# Designing a nanobody against a leucine-rich repeat protein

The target is a leucine-rich repeat protein from Pleionea mediterranea, possibly just one domain of it.

Target sequence: MAALNSSVMNEIILKDAKDNDFLELAGKAIGKISTDGSNAGITDAALAVVSQIVGLQELDLEWADRITDTGLGYLSDARSLRYLDISFCKGLTSAGIDKLKSKRPDLEIES

The binder is a 121-residue nanobody, numbered sequentially rather than by an antibody scheme.

Starting design: QVQLVESGGGLVQAGDSLRLSCAASGLSLEYSRMGWFRQAPGREREFVASIFWSGTTFYGTDSVKGRFAISRDNAKNTMYLQMNSLKPEDTAVYYCAAKELLRFLGGYGYWGQGTQVTVSS

In silico complex, binder last:
């Protein structure tokens, strides 16, 4: 895992994140995932796992250039998620983002 | 109380260089995402560059990349923007901004007052 231990509020800090870092979090209680923007190793496969992270409220995917509208749609199932940062994700379109907003009006999306 | 203070702006000629500084108090740059934004008259504020807690950097456009370099000095709690080969289209108010690592809400929550950069032809 490229993360260091979260010493505050069930939080994980990922450096140079990859899909496998997310796969390893399935079933774990993590409230916030912060990244360092080095997110080219994250694909839709990581996003498919996010709903299995127990209690996740904040997710930082800034600069995750390889995620697509398909992966973004998986996040509608992450029911505890309240804040999502997808700024500067080159693989996303306004249509995909608007679709997630319509399914999750409770989710604050930074794009 | 968080405070971000930009300095280093001014009037220069096309082709000149400037170095902007952003001195921070009330937060640690070592545990923050920092960014530079700019706003020209009549235009929307645009992203220029950012530096993450790990030292990873990003730049807004290809025209900025290669001419501008973001950096920081954690001991001085200060971020910099080195601007080389300045062009009239770089004329804008430049703002520094910060987001603390491990906050639950929002993007950049702290903003400086801005420093004017004017590039004459």
């Amino acid at each position: 895992m490229a993360a260091l231990n979260s010493s505050v509020m069930n939080e994980i800090i990922l450096k140079d994140a990859k899909d496998n870092d997310f796969l390893e979090l399935a079933g774990k209680a993590i409230g916030k995932i912060s990244t360092d923007g080095s997110n080219a190793g994250i694909t839709d496969a990581a996003l498919a796992v996010v709903s299995q992270i127990v209690g996740l409220q904040e997710l930082d995917l800034e600069w995750a250039d390889r995620i697509t509208d398909t992966g973004l749609g998986y996040l509608s199932d992450a029911r505890s998620l309240r804040y999502l940062d997808i700024s500067f994700c080159k693989g996303l379109t306004s249509a995909g983002i608007d679709k997630l907003k319509s399914k999750r009006p409770d989710l604050e999306i930074e794009s | 109380q968080v405070q971000l203070v930009e300095s280093g702006g001014g009037l220069v000629q096309a082709g000149d260089s400037l170095r902007l500084s952003c001195a921070a108090s009330g937060l640690s740059l070592e545990y923050s995402r920092m960014g530079w934004f700019r706003q020209a008259p009549g235009r929307e504020r645009e992203f220029v560059a950012s530096i993450f807690w790990s030292g990873t950097t990003f730049y807004g456009t290809d025209s900025v990349k290669g001419r501008f370099a973001i950096s920081r000095d954690n001991a001085k709690n200060t971020m910099y923007l080195q601007m080389n080969s300045l062009k009239p289209e770089d004329t804008a108010v430049y703002y520094c901004a910060a987001k603390e690592l491990l906050r639950f809400l929002g993007g950049y929550g702290y903003w400086g007052q801005g420093t004017q950069v004017t590039v004459s032809s």

Every structure and effect here comes from a computer prediction of the interface, not from measurement.

The nanobody's CDR2 starts against the target's D36–G37 loop and W63, while framework F47 touches target W63 and F88. In CDR1, R33 forms salt bridges with target E62 and D85. CDR3 lies across the target's strands at I13, K32 and Y83. Mutations are always in the binder, and each design builds on the running best, initially this starting design.

## Aromatic contacts and the CDR loops

Problem: Binder F58 rests on target G37 and W63, while L105 grazes E58. What does F58T look like alongside L105N, that is, F58→T + L105→N?

Solution: The design ranks far worse, with no reliable placement on the target. Losing the ring beside W63 may matter, but either mutation could be responsible.

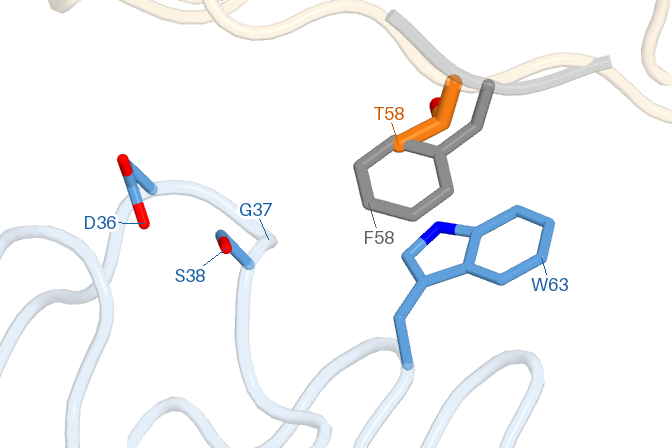
F58→T near target G37 and W63, with the old side chain gray, the new one orange and target residues blue. Here and below, any dashes link polar atoms that lie close in one sampled model; a bond that most other predictions lack is treated as absent in the text.

Problem: Binder F52 lies against target D36, G37 and W63. What happens with F52→V?

Solution: It comes out behind in the prediction, and its pose is uncertain. Valine is probably too short to span the loop and the tryptophan.

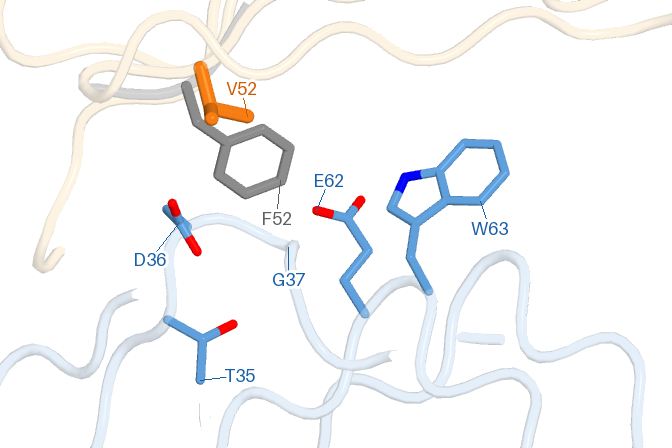
F52→V near target D36, G37 and W63.

Problem: Binder L101 touches target I13, and the backbone of G106 hydrogen-bonds to Y83. How does L101→F + G106→P fare?

Solution: The pair ranks worse and yields no dependable pose. Phenylalanine adds bulk and proline restricts the backbone, so either might disturb CDR3.

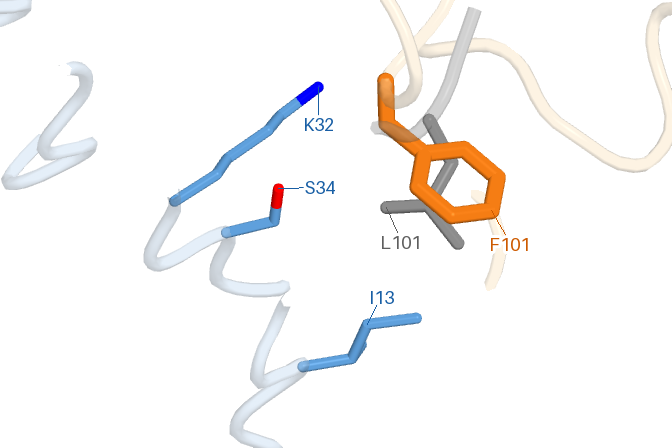
L101→F near target I13, K32 and S34.

Problem: Binder R33 pairs with target E62 and D85, and G106 bonds to Y83. What follows from R33→L + G106→A?

Solution: This is predicted to destabilize the complex greatly, leaving no clear binding position. Leucine cannot form salt bridges, a plausible cause, though alanine may contribute.

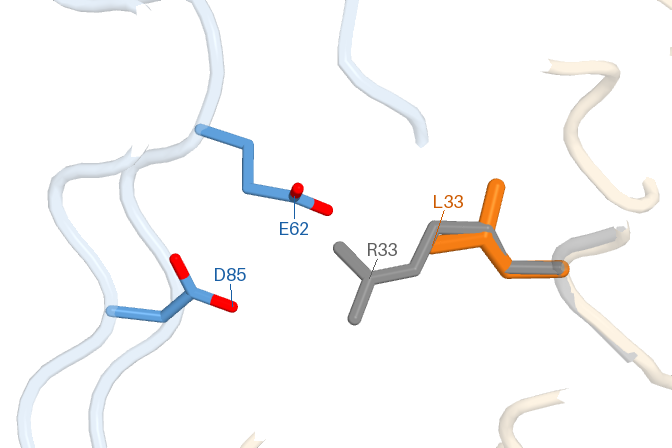
R33→L near target E62 and D85.

Problem: Binder F58 contacts target G37 and W63, L102 contacts I13 and the K32 backbone, and F104 skims K32, E58 and Y83. What about F58→H + L102→F + F104→I?

Solution: The design ranks far better and becomes the running best. H58 keeps a ring against W63 and hydrogen-bonds to the G37 backbone. F102 extends to E11, I104 settles against K32, E58, L59 and D60, and binder T56 gains contacts with the D36 backbone and S38. A closer fit in both loops seems likely, but no single mutation can claim the credit.

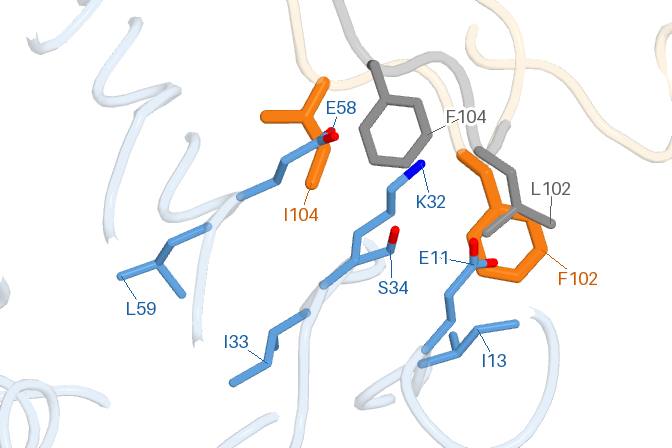
F104→I and L102→F near target E11, I13, K32, E58 and L59, with the old binder overlaid on the new pose.

## CDR2 and the target's D36 loop

Problem: Binder F52 now touches target D36, G37, E62 and W63. S54 hydrogen-bonds to D36, and Y59 brushes W63. What does F52→Y + S54→Y + Y59→F do?

Solution: It falls behind the running best in the prediction. Y52 adds hydrogen bonds to E62 and W63, and Y54 packs against K15 and D36, but bonds to the target from positions 53, 54 and 56 disappear. The larger side chains may shift CDR2.

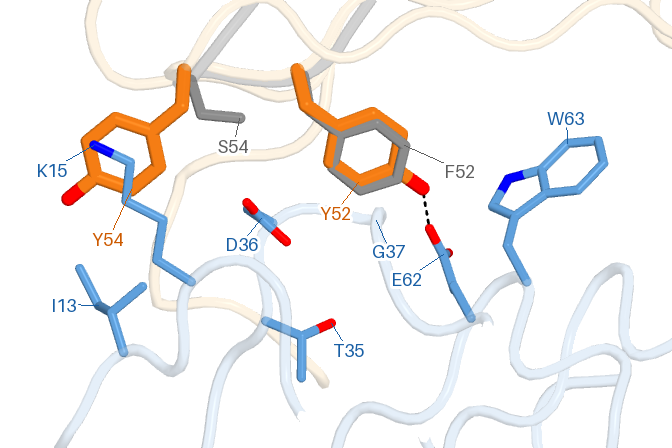
F52→Y and S54→Y near target K15, D36, E62 and W63.

Problem: Binder H58 bonds to the target's G37 backbone and leans on W63. How does H58→I compare?

Solution: It ranks far worse and cannot be placed with confidence. Isoleucine offers neither a flat ring nor a hydrogen-bonding side chain, suggesting that hydrophobicity alone is insufficient here.

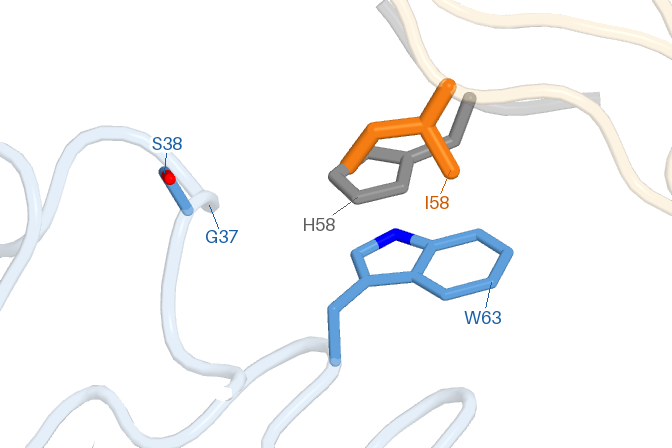
H58→I near target G37, S38 and W63.

Problem: Binder F52 spans target D36 to W63, S54 bonds to D36, and L105 rests on Y83. What comes of F52→R + S54→N + L105→M?

Solution: The prediction puts it behind. R52 forms salt bridges with D60 and E62, N54 keeps the D36 bond, and M105 reaches L84, E108 and E110. Those gains may not repay the lost packing of position 52 against G37 and W63.

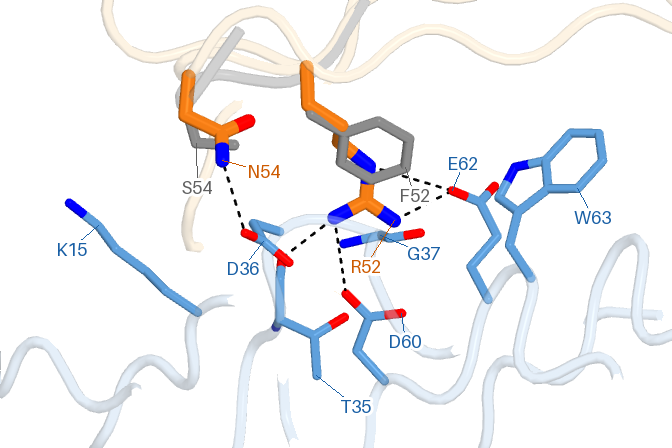
F52→R and S54→N near target D36, D60, E62 and W63.

Problem: Binder H58 meets target G37 and W63, and L105 meets Y83. Where does H58→F + L105→I land?

Solution: This design ranks worse. I105 adds contact with E58, while F58 retains the packing but lacks the G37 hydrogen bond. Binder T56 also loses its D36 backbone bond and S38 contact. Histidine may suit this loop better, although the second mutation clouds the comparison.

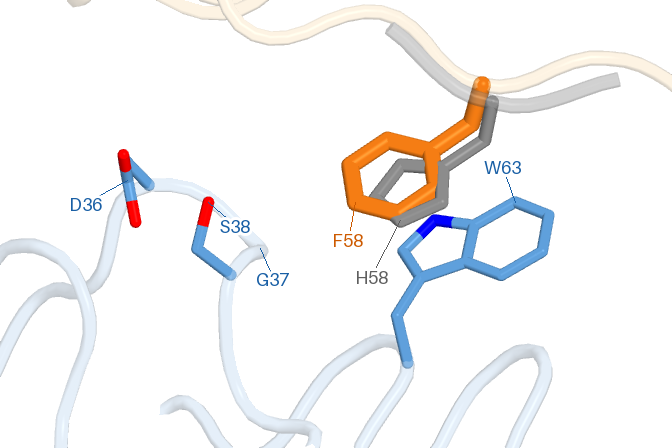
H58→F near target G37, S38 and W63.

## The target's strands and charged residues

Problem: Binder R33 pairs with target E62, L101 lightly touches I13 and S34, and L105 lies on Y83. What is the effect of R33→W + L101→F + L105→F?

Solution: It comes out far behind in the prediction, without a trustworthy pose. Lost charge, crowding by three large rings, or both could explain it.

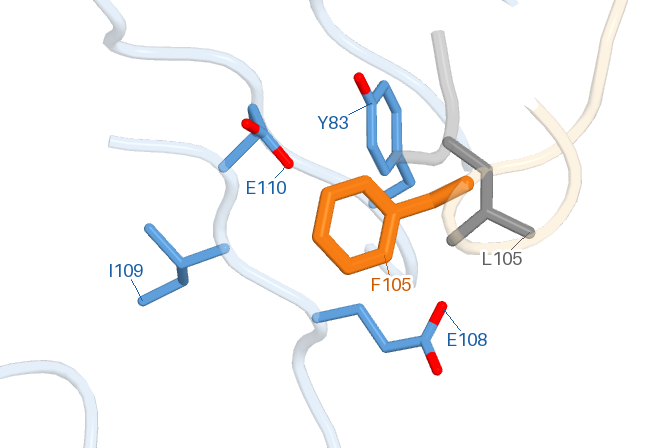
L105→F near target Y83, E108 and E110.

Problem: Binder F102 packs against target E11, I13 and K32, and bonds to K32 through the backbone. What does F102→R bring?

Solution: The mutation is predicted to stabilize the complex and is carried forward. R102 keeps the backbone bond and forms a salt bridge with E11, while binder S54 gains contact with K15. A positive partner probably suits that glutamate better than a ring does.

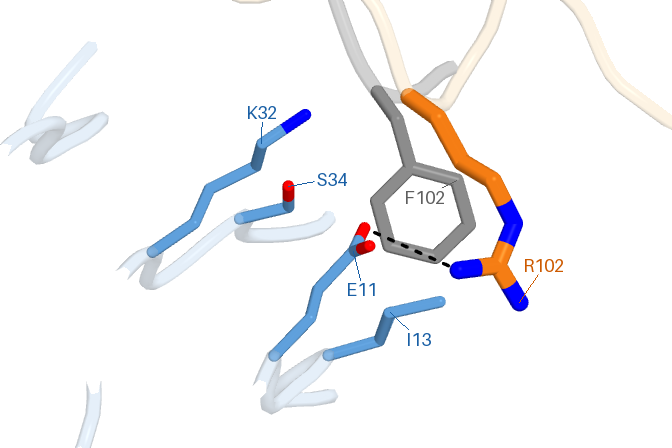
F102→R near target E11, I13 and K32.

Problem: Binder R33 pairs with target E62, while S54 touches K15 and bonds to D36. How does R33→N + S54→N fare?

Solution: It ranks far worse. N54 retains the D36 bond, but N33 hardly reaches E62. Binder K99 takes up that salt bridge, apparently a poor replacement for arginine, though position 54 may share the blame.

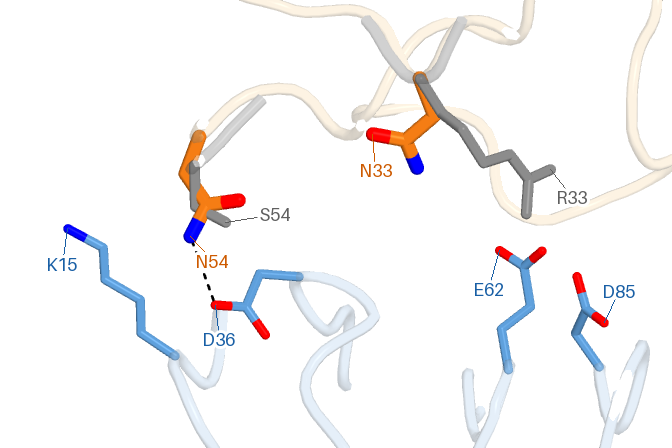
S54→N and R33→N near target K15, D36, E62 and D85.

Problem: Binder T56 contacts target D36 and S38, R102 engages E11 and K32, and G106 bonds to Y83. What happens with T56→I + R102→P + G106→Y?

Solution: A large destabilization is predicted, and no convincing pose emerges. Proline removes both the charge and the backbone NH at 102, a possible cause among three changes.

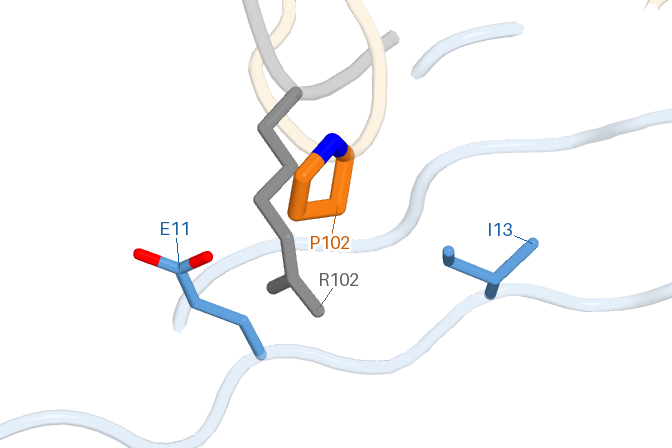
R102→P near target E11 and I13.

Problem: Binder Y31 has no lasting target contact, and L105 rests on target Y83. What about Y31→D + L105→A?

Solution: The pair comes out ahead in the prediction and becomes the running best. D31 stays out of steady contact, A105 still touches Y83, and binder R102 gains packing against I13. These small shifts do not clearly explain the gain.

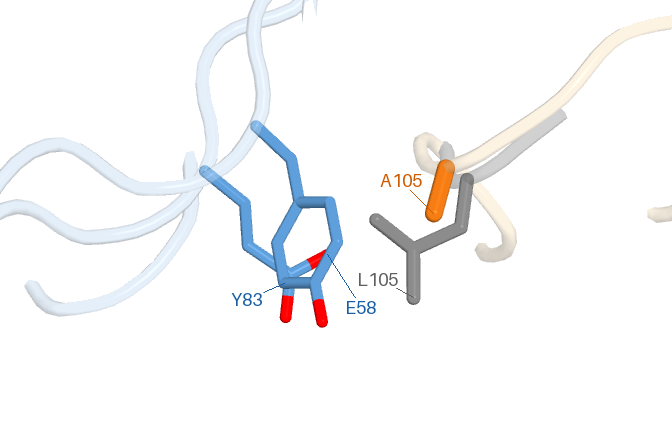
L105→A near target E58 and Y83.

## The D36 loop and its neighboring strands

Problem: Binder H58 still bonds to target G37 and packs against W63. What does H58→K do?

Solution: It ranks far worse. Lysine touches W63 but loses the G37 bond, and binder R33 loses its bridge to D85. With the threonine and isoleucine results, this suggests a preference for a ring.

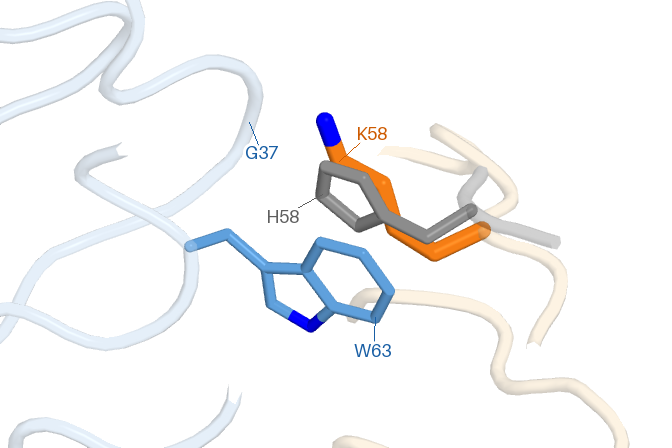
H58→K near target G37 and W63.

Problem: Binder T56 hydrogen-bonds to the side chain and backbone of target D36 and touches S38. What follows from T56→V?

Solution: The ranking is essentially unchanged, so threonine stays. Similarly shaped valine keeps the S38 contact without either hydrogen bond, implying that those bonds contribute little overall.

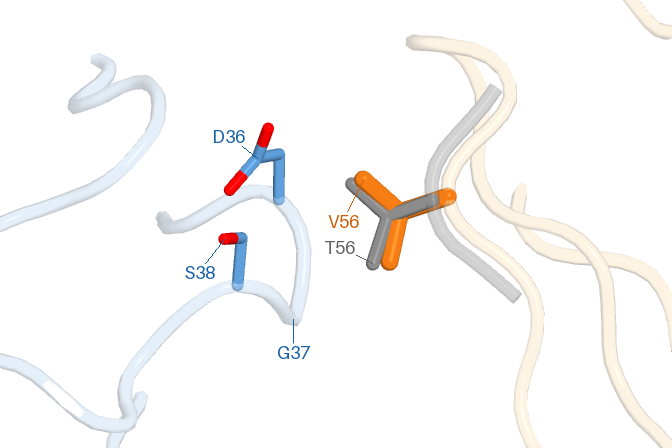
T56→V near target D36, G37 and S38.

Problem: Binder R33 now bridges target D60, E62 and D85. W53 covers I13, K15 and D36, and G106 grazes E108 and E110. How does R33→Y + W53→F + G106→N compare?

Solution: The prediction puts it far behind. F53 keeps the old contacts and adds T35, while N106 makes no steady contact. Y33 bonds to the T35 backbone but loses all the salt bridges, the likeliest cost, even though binder K99 pairs with E62.

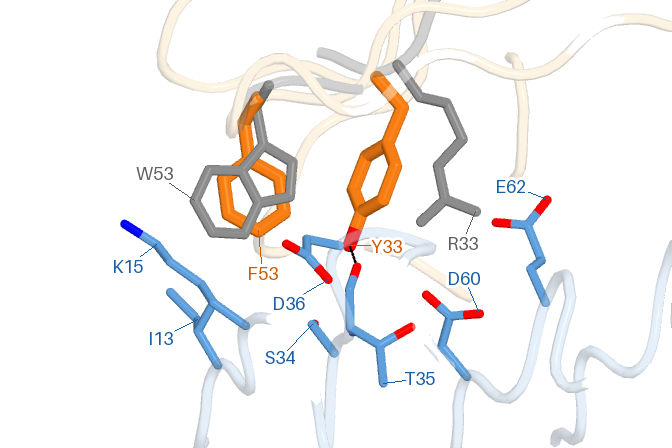
W53→F and R33→Y near target I13, K15, T35, D60 and E62.

Problem: Binder F52 touches target D36, G37, E62 and W63, and I104 touches K32, E58, L59 and D60. What results from F52→I + I104→V?

Solution: The design ranks far worse. V104 adds S34 and Y83, but I52 touches only D36 and S38, and binder R33 loses D85. As with valine at 52, losing the ring probably matters, although V104 is not tested alone.

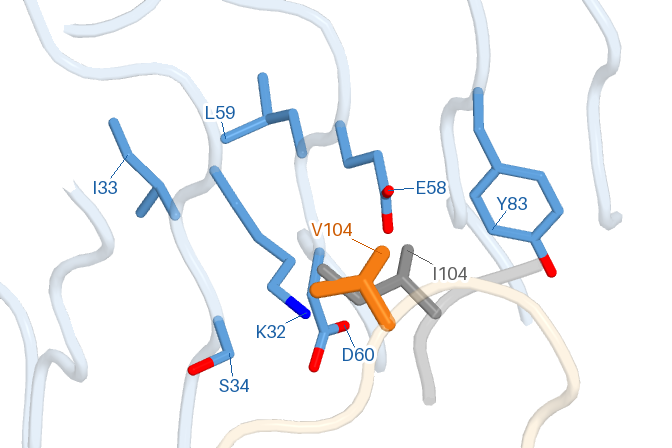
I104→V near target K32, S34, E58, L59, D60 and Y83.

## What this target wants from a binder

The overall best carries Y31→D + F58→H + L102→R + F104→I + L105→A. It ranks far better than the start, with a confidently predicted interface.

Final design: QVQLVESGGGLVQAGDSLRLSCAASGLSLEDSRMGWFRQAPGREREFVASIFWSGTTHYGTDSVKGRFAISRDNAKNTMYLQMNSLKPEDTAVYYCAAKELRRIAGGYGYWGQGTQVTVSS

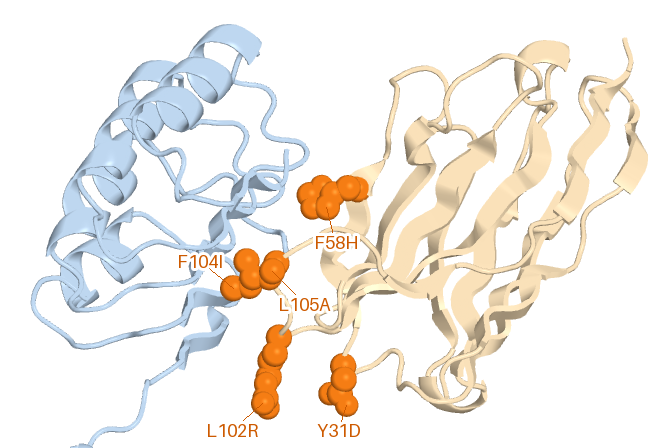
The final complex, with the target pale blue, the binder pale orange and the side chains that differ from the start as orange spheres.

The predictions favor positive side chains facing the target's acidic residues: binder R33 at D60, E62 and D85, and R102 at E11. Every design replacing R33 ranks far worse, though each also contains other mutations.

Around target G37 and W63, they favor rings: phenylalanine at binder position 52, and histidine at 58, which also bonds to the target's backbone. Binder F47, W53 and S54 complete the surrounding contacts, while position 56 accepts threonine or valine. Along the strands, the favored combination has I104 against target K32 and E58–D60, with a small A105 at Y83.

The predictions argue against removing the charge at 33, using aliphatic side chains at 52 or 58, and, less certainly, putting proline in CDR3 or replacing G106. Extra hydrogen bonds or salt bridges do not by themselves ensure a better predicted complex.